How does a small protein grip a helical surface on which oily side chains lie among charged ones? Covering the oily patches releases water, but any charge covered along with them needs a new partner, and the shapes must still fit. The target posing this problem is an HTH arsR-type domain-containing protein.

Target sequence: MSRPLYQLKAEFFKTLGHPARIRVLELLSQREHAVAEMLPEVGIEATNLSQHLALLRRAGLVATRKEGSNVYYSLTSPQVAELLAVARAILTGVLSGQVELLEDLRTAASSVVATGQATDMPDSASGGH

Starting minibinder, 83 residues: SEEALEAAQAEAELIMLGLFRIFLPWFLRDVEEENPTREEIEEMIREQDEFLEQFRNSPSPEARQAYRILRRRVRRIRRRLLA

Predicted complex (target, then binder):
Amino acid sequence: MSRPLYQLKAEFFKTLGHPARIRVLELLSQREHAVAEMLPEVGIEATNLSQHLALLRRAGLVATRKEGSNVYYSLTSPQVAELLAVARAILTGVLSGQVELLEDLRTAASSVVATGQATDMPDSASGGH
Amino acid sequence: SEEALEAAQAEAELIMLGLFRIFLPWFLRDVEEENPTREEIEEMIREQDEFLEQFRNSPSPEARQAYRILRRRVRRIRRRLLA
């Protein structure tokens, strides 16, 4: 399927533009999960979770495998986890006003554009409150 | 527990806002290079505003603060593009 690059970027961003889908990706950054394991951690109805998982799978961000009667979800690339960690770090800099994090934003954005597809996978984004 | 779900939701919202901050300059640069019509600019800005509005009344103080900062950025960009 041939599409302009900015449309692919917009579709990728829209796929990441829901808190339930971000929460799913965070869980899968740690390890693979069955749907039953994700439900209490995401805190939404099962029908809605299934719809979000279908969107993530269609976008190529998650994959499935069957083991017995269970279906397990996992990230297709560790770079998805890396992107989430970078996003968290950048927002922390926005809230604190740090110039150094603003420089990292320009660098990260240039790197993603230079490679054409979103390929960066940052480290874990576990933050304390 | 309920506290854990609330914290996870707040964290997800911060990540979404960080992604918004990463992608916003990207979309604007690519759009500007393609000579958008006024209508295309207005539609793009409306989409950004609609995305941010989901955080306006977030229970997370950090998400509300990020909403205010990023909304001002989008408004400045709108003025520049439609001037």

All structures and all gains or losses in binding here come from computation, with no experiment to confirm them. Each candidate is made from the incumbent, the best design so far, and compared with it. Edited residues always belong to the binder, and edits carry forward only when a candidate becomes the incumbent.

## Candidate 1

What happens with leucine in place of Ile15 and asparagine in place of Gln48? Ile15, in helix 1, rests against target Ile22, Glu26, Leu84 and Arg88. Gln48, in helix 2, has no lasting target contact.

Prediction: The pair is expected to hurt, and no reliable pose emerges. Moving the branch at position 15 may spoil a close fit, though that edit is not tested alone.

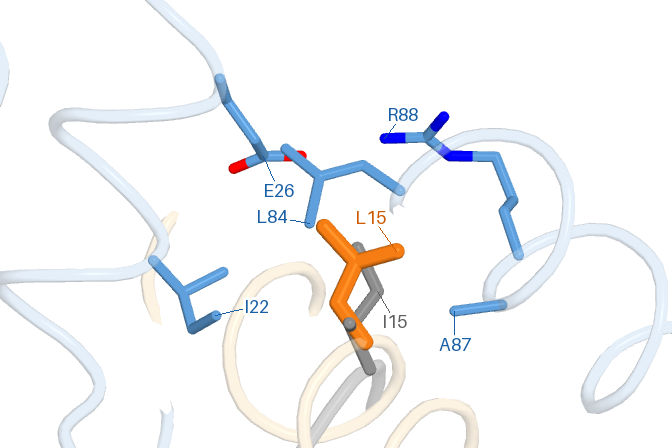
Leucine (orange, new) in place of Ile15 (gray, old), with target Ile22, Glu26, Leu84 and Arg88 in blue. Dashes in these pictures mark polar contacts in a single prediction; the text goes by what most predictions agree on, which may be fewer bonds.

## Candidate 2

What about asparagine in place of Leu5, valine in place of Gln9 and tyrosine in place of Gln65? Early in helix 1, Leu5 meets target Glu41 and Gly43, and Gln9 meets target Pro19. Gln65, in helix 3, touches target Leu95.

Prediction: The candidate scores about level with the incumbent. Asn5 and Val9 only graze the target, while Tyr65 lies against target Leu95 and Gln98. Gains and losses may cancel.

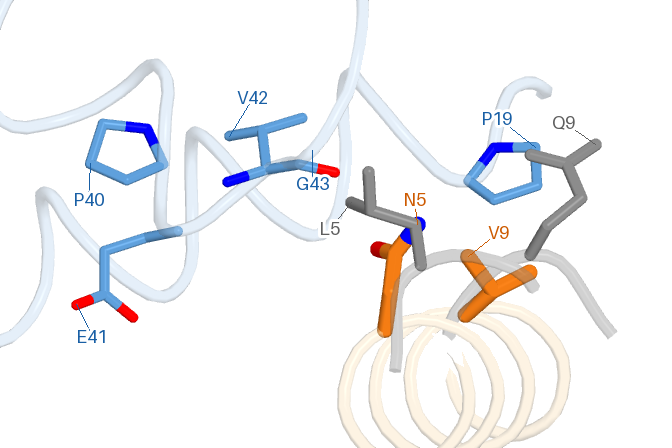
Asparagine in place of Leu5 and valine in place of Gln9, near target Pro19, Val42 and Gly43.

## Candidate 3

How does glutamine in place of Leu5 fare with serine in place of Gly18? Leu5 touches the target loop at Glu41 and Gly43. Gly18, midway along helix 1, brushes target Ala87 and Leu91.

Prediction: This is expected to be a much weaker binder, with no dependable pose. Since position 5 has already tolerated an amide, the likelier cause is serine crowding a nonpolar spot.

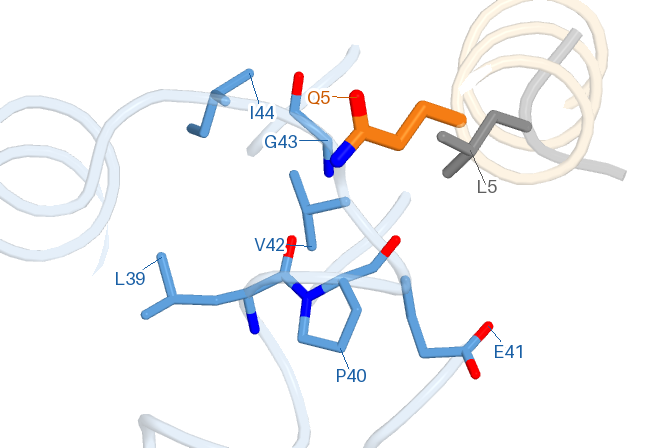
Glutamine in place of Leu5, overlaid on the earlier pose near target Glu41 and Gly43.

## Candidate 4

What follows from tyrosine in place of Arg21 and arginine in place of Gln65? Arg21, in helix 1, lies on target Ile90 and Val94, and Gln65 on target Leu95.

Prediction: The edits are predicted to boost binding, and this becomes the incumbent. Both positions keep their partners, and Arg65 adds a hydrogen bond to the backbone of target Leu95. That bond may help, as may covering a nonpolar patch with an uncharged ring.

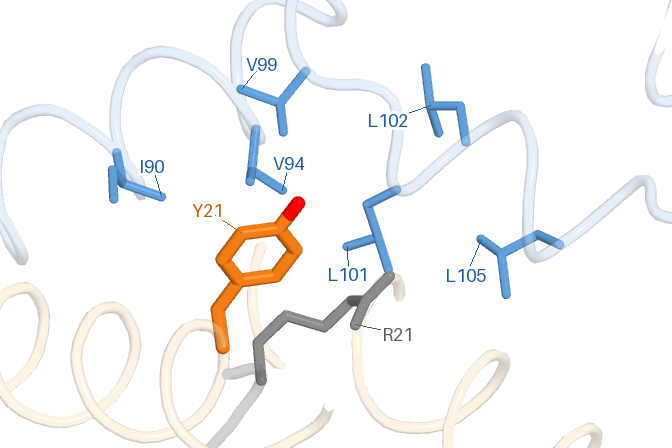
Tyrosine in place of Arg21, beside target Ile90 and Val94.

## Candidate 5

What do leucine in place of Met16 and asparagine in place of Leu19 do to helix 1? Met16 nestles against target Gly17, His18, Pro19 and Ile22, and Leu19 against target Leu16, Leu83 and Ala87.

Prediction: The design scores far below the incumbent and cannot be placed reliably. Burying an amide among hydrocarbons is a plausible cost, and leucine's branch may fit poorly too.

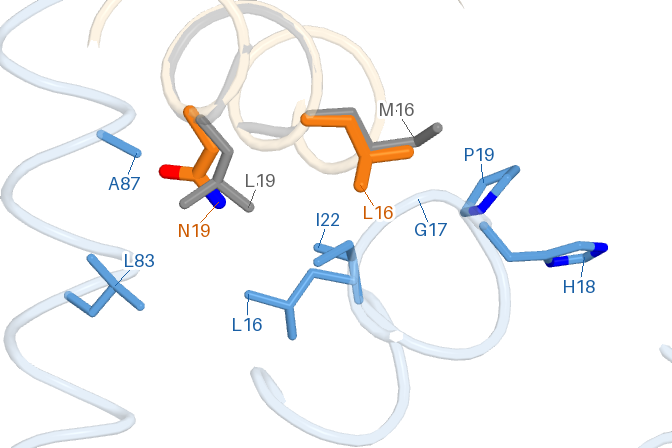
Leucine in place of Met16 and asparagine in place of Leu19, overlaid on the earlier pose near target Ile22 and Leu83.

## Candidate 6

And glutamine in place of Met16, with isoleucine in place of Glu40? Met16 covers the patch around target Pro19, while Glu40, in helix 2, skims target Tyr6.

Prediction: Binding is predicted to diminish sharply, leaving the pose uncertain. Glutamine has roughly methionine's reach, which suggests polarity is the trouble, although the second edit could contribute.

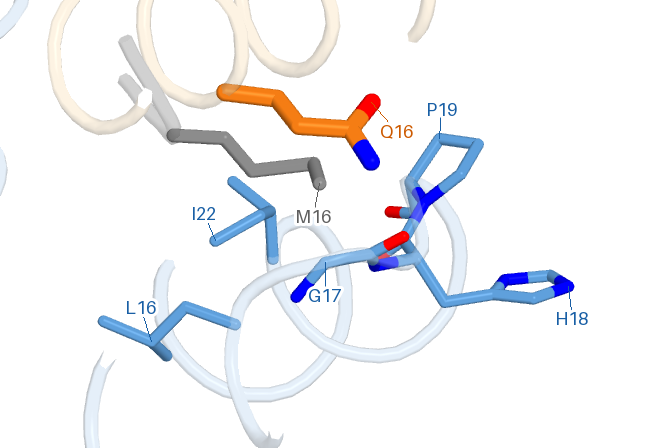
Glutamine in place of Met16, near target His18, Pro19 and Ile22.

## Candidate 7

What comes of tyrosine in place of Ala12 and glutamine in place of Arg75? Ala12, in helix 1, sits against target Pro19 and Ile22. Arg75, in helix 3, has no regular target partner.

Prediction: The candidate is far inferior by the score and lacks a convincing pose. A space suited to a methyl group probably cannot hold a ring.

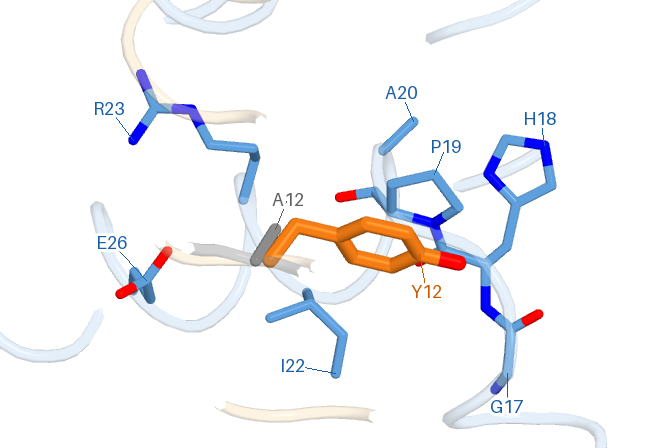
Tyrosine in place of Ala12, overlaid on the earlier pose near target Pro19 and Ile22.

## Candidate 8

How about tyrosine in place of Gln9 and proline in place of Glu32? Gln9 touches target Pro19, while Glu32, late in helix 1, makes no sustained target contact.

Prediction: The pair is expected to help and is carried forward. Tyr9 spans target Pro19, Ala20 and Val42, hydrogen bonding to that valine's backbone. The pose moves, separating binder Glu11 from the like charge of target Glu26. Pro32 finds no partner here, so tyrosine seems the likelier contributor.

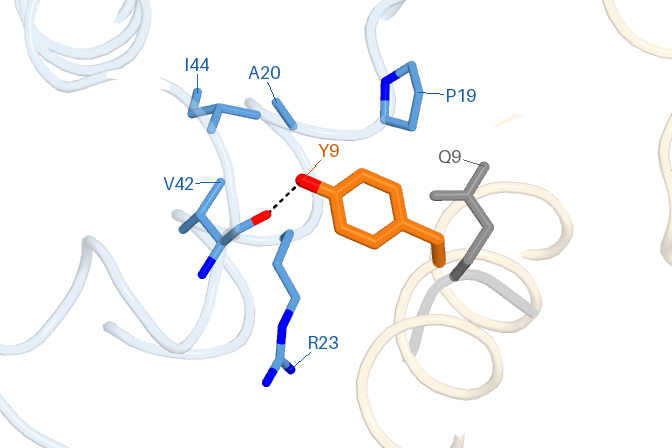
Tyrosine in place of Gln9, with target Pro19, Ala20 and Val42.

## Candidate 9

Where do threonine in place of Gln54 and tyrosine in place of Arg65 lead? Gln54, in helix 2, grazes target Gly17 and Pro19. Arg65 touches target Leu95 and bonds to its backbone.

Prediction: They are expected to hurt greatly, and no clear pose remains. Tyrosine at 65 is tolerated in candidate 2, so the cost may lie in giving up arginine's bond or in threonine's poor helix propensity.

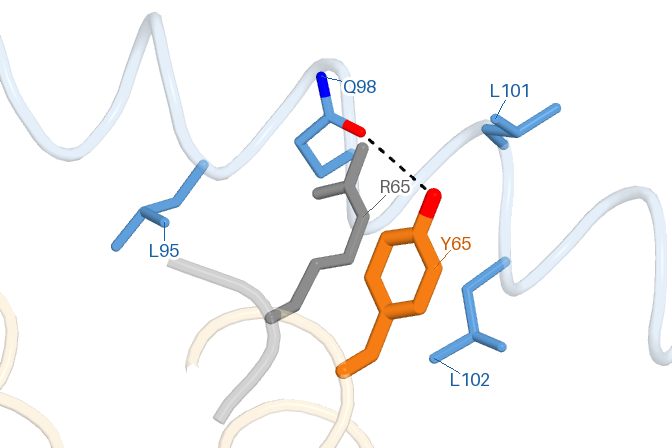
Tyrosine in place of Arg65, near target Leu95 and Gln98.

## Candidate 10

What of tyrosine in place of Trp26 and isoleucine in place of Phe51? Trp26, in helix 1, leans on target Lys9, and Phe51, in helix 2, on target Phe13 and Gly17.

Prediction: A much weaker binder is expected, with no trustworthy pose. Both edits shrink aromatic side chains, perhaps loosening the interface or the binder's own core.

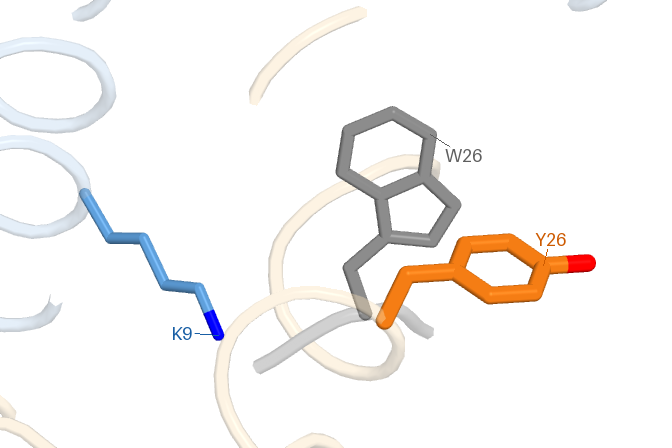
Tyrosine in place of Trp26, beside target Lys9.

## Candidate 11

How does helix 1 respond to tryptophan in place of Phe20, phenylalanine in place of Tyr21 and tyrosine in place of Phe23? Phe20 meets target Phe13, Tyr21 meets target Ile90 and Val94, and Phe23 meets target Phe12 and Phe13.

Prediction: The result scores far below the incumbent, its placement unresolved. Tryptophan's bulk or a changed hydroxyl could be responsible, but no contacts are available to decide.

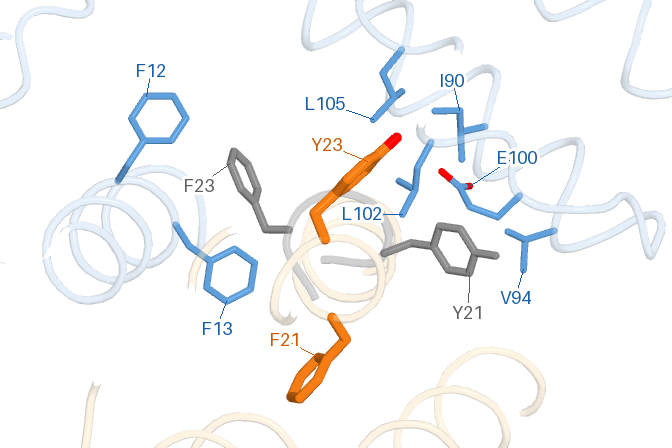
Phenylalanine in place of Tyr21 and tyrosine in place of Phe23, overlaid on the earlier pose near target Phe13 and Ile90.

## Candidate 12

What about leucine in place of Met16, tyrosine in place of Leu19 and asparagine in place of Tyr21? The old residues cover the patches around target Pro19, Leu83 and Ile90, respectively.

Prediction: These edits are predicted to diminish binding severely, and the pose is unreliable. Tyrosine may overfill the space at 19 while asparagine covers too little at 21. Leucine at 16 again cannot be judged separately.

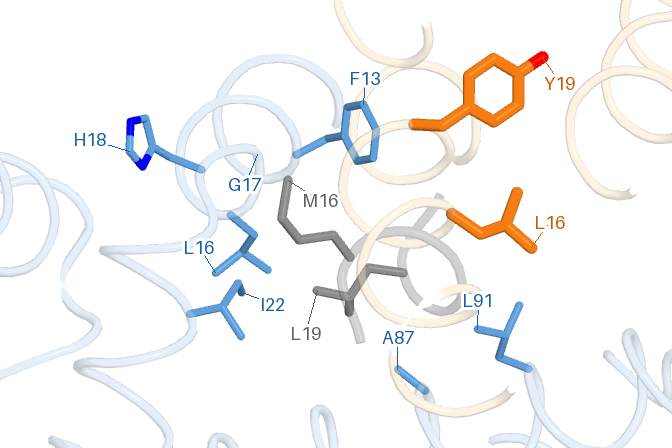
Leucine in place of Met16 and tyrosine in place of Leu19, overlaid on the earlier pose near target Leu16, Ile22 and Ala87.

## Candidate 13

What results from aspartate in place of Leu14 and methionine in place of Ile22, both in helix 1? Leu14 contacts target Arg88 and Leu91, and binder Ile22 contacts target Ala87 and Ile90.

Prediction: By the score this is far inferior, with no settled pose. Despite the nearby arginine, a short, charged aspartate probably cannot replace leucine's nonpolar packing. Methionine's share is unknown.

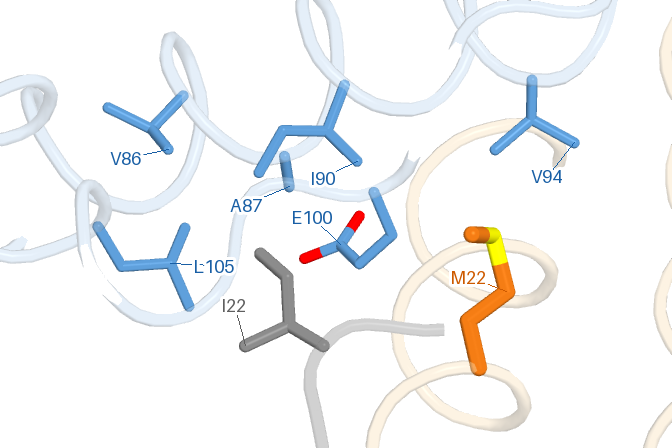
Methionine in place of binder Ile22, overlaid on the earlier pose near target Ala87 and Ile90.

## Candidate 14

How do arginine in place of Tyr9, asparagine in place of Phe23 and leucine in place of Trp26 fare? Tyr9 bridges target Pro19, Ala20 and Val42, Phe23 touches target Phe12 and Phe13, and Trp26 touches target Lys9.

Prediction: This is expected to be a weaker binder. In an altered pose, Asn23 still reaches target Phe13 and Leu26 target Lys9, but Arg9 has no steady partner and binder Phe20 leaves target Phe13. Lost aromatic packing is a likely cause.

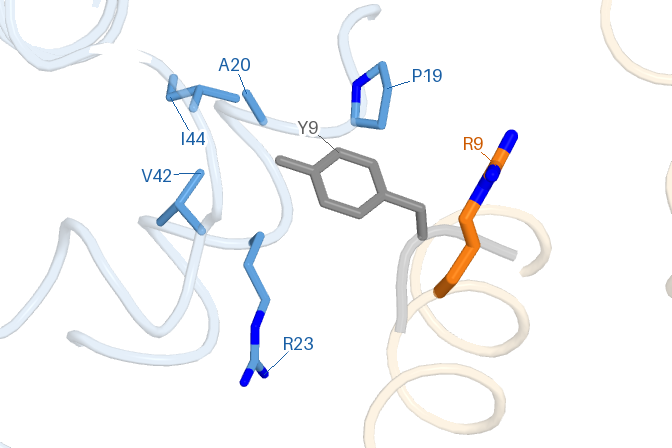
Arginine in place of Tyr9, near target Pro19, Arg23 and Val42.

## Candidate 15

What if leucine in place of Trp26 comes with tyrosine in place of Phe23? The old contacts are again target Lys9 for the tryptophan and target Phe12 and Phe13 for the phenylalanine.

Prediction: Binding is expected to stay about the same, so the incumbent remains. The binder shifts, with Tyr23 against target Lys9, Ala10 and Phe13, and Leu26 scarcely reaching that lysine. This suggests that candidate 14 suffers mainly at position 9 or 23.

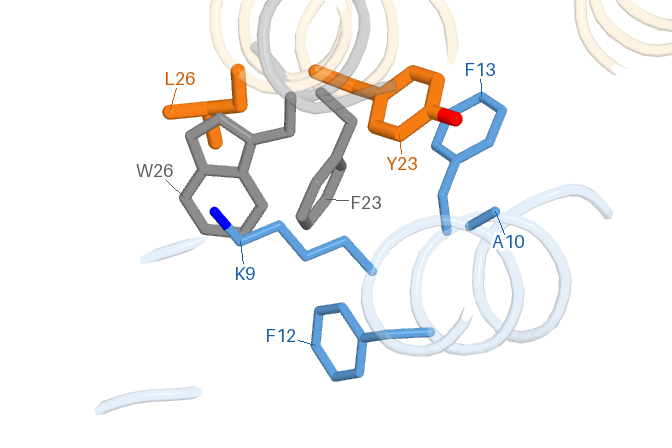
Tyrosine in place of Phe23 and leucine in place of Trp26, with target Lys9 and Phe13.

## Candidate 16

What do arginine in place of Pro25 and methionine in place of Pro36 bring? Pro25, within helix 1, has no stable target contact. Pro36, in the following loop, brushes target Tyr6.

Prediction: The candidate scores above the incumbent and replaces it. Arg25 reaches target Leu102, and Met36 settles on target Tyr6, as do binder Asp30 and Met44, though binder Phe27 loses contacts. The added packing may help, and removing a proline may steady helix 1.

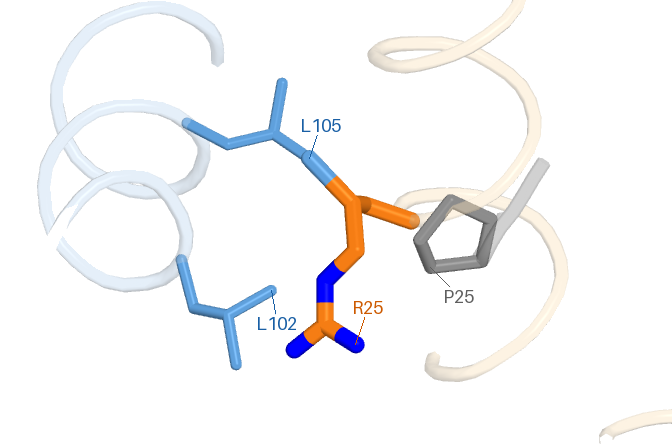
Arginine in place of Pro25, near target Leu102 and Leu105.

## Candidate 17

What happens with aspartate in place of Arg46, phenylalanine in place of Leu70 and glutamate in place of Arg73? Arg46, in helix 2, lacks a consistent target partner. In helix 3, Leu70 just reaches target Val94, and Arg73 grazes target Leu102.

Prediction: A stronger binder is expected, and all three edits are kept. Phe70 covers target Leu91 and Val94, while Glu73 lies along target Leu102 and Leu105 and forms a salt bridge with target Arg106. Asp46 stays unengaged. As the pose adjusts, binder Arg25 pairs with target Asp104, and binder Tyr21 bonds to the backbone of target Leu101. Matched charges and fuller packing plausibly share the credit.

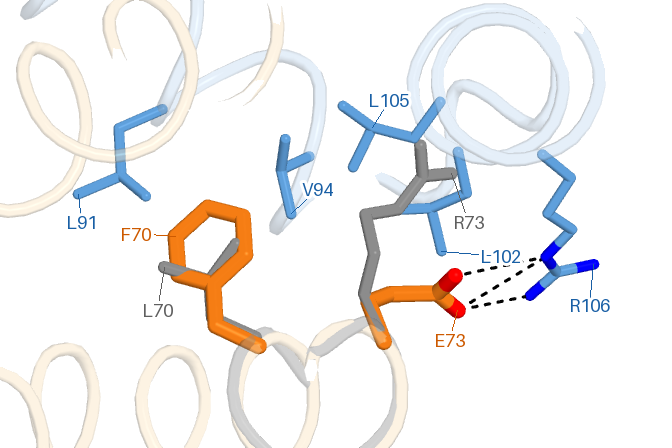
Phenylalanine in place of Leu70 and glutamate in place of Arg73, with the old binder overlaid on the new pose near target Val94 and Arg106.

## Candidate 18

How about glutamate in place of Leu5, arginine in place of Leu19 and methionine in place of Leu81? Leu5 touches target Val42 and Gly43, and Leu19 touches target Phe13, Leu16, Leu83 and Ala87. Leu81, in helix 3, meets target Val112.

Prediction: The set is expected to hurt badly, and it yields no credible pose. Burying a charge at 19 is the likeliest cause, consistent with the other candidates that replace this leucine, though none does so alone.

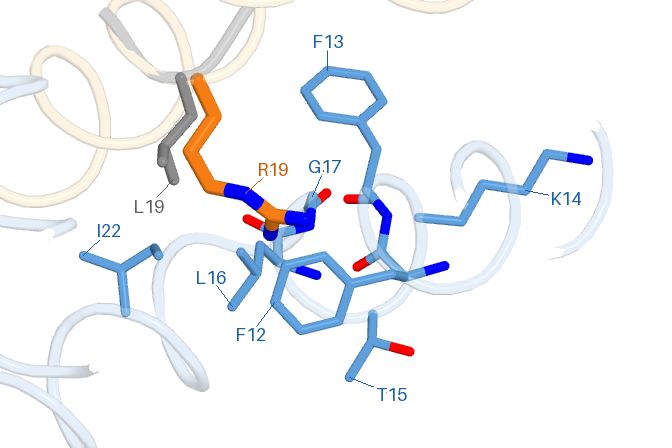
Arginine in place of Leu19, overlaid on the earlier pose near target Phe13 and Leu16.

## Candidate 19

What comes of tryptophan in place of Met16, leucine in place of Val31 and glutamine in place of Arg80? Met16 lies on target Gly17, His18, Pro19 and Ile22. Val31, in helix 1, touches target Val112, and Arg80, in helix 3, hydrogen bonds to target Ser110.

Prediction: The design scores below the incumbent. All three positions keep their partners, and Trp16 adds target Phe13, but binder Leu28 loses target Leu105 and binder Glu34 loses its bond to the backbone of target Leu5. The larger ring may disturb the fit elsewhere, though the contacts do not settle this.

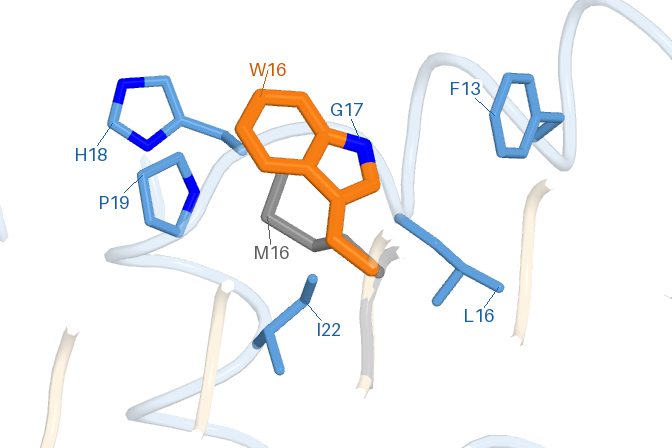
Tryptophan in place of Met16, near target Phe13, Pro19 and Ile22.

## What this target wants

The best design is candidate 17, which scores far above the start and combines the edits of candidates 4, 8, 16 and 17.

Final sequence: SEEALEAAYAEAELIMLGLFYIFLRWFLRDVPEENMTREEIEEMIDEQDEFLEQFRNSPSPEARRAYRIFRREVRRIRRRLLA

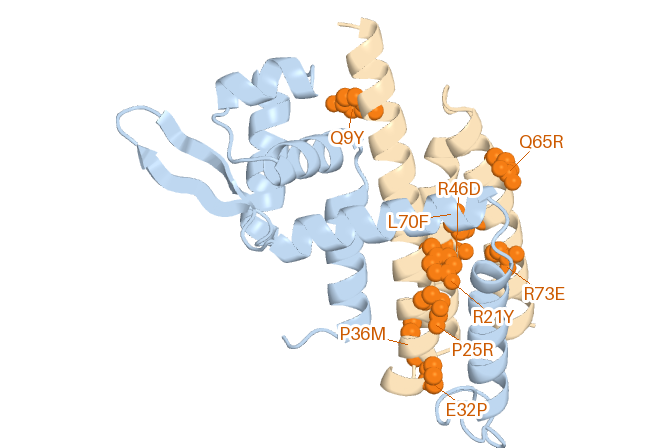
The final complex, with the target pale blue, the binder pale orange and side chains that differ from the start as orange spheres.

The predictions favor a closely fitted nonpolar face on binder helix 1. That means a small residue at 12, probably glycine at 18, and aliphatic side chains like Leu14, Ile15, Met16, Leu19 and Ile22. Aromatic rings at binder positions 20, 23 and 51 suit target Phe13.

Around this core, they favor binder side chains that both pack and make a polar bond: Tyr9, Tyr21 and Arg65 reaching the target's backbone, Arg25 opposite target Asp104, and Glu73 opposite target Arg106. Binder Met36 and Phe70 extend the nonpolar cover to target Tyr6 and Val94, respectively.

Because the edits come in groups, each preference is an inference. On that footing, the predictions argue against polar or charged residues at binder positions 14, 16 and 19, against large rings at 12, 16 and 19, and against assuming that a similar side chain will fit a closely packed site.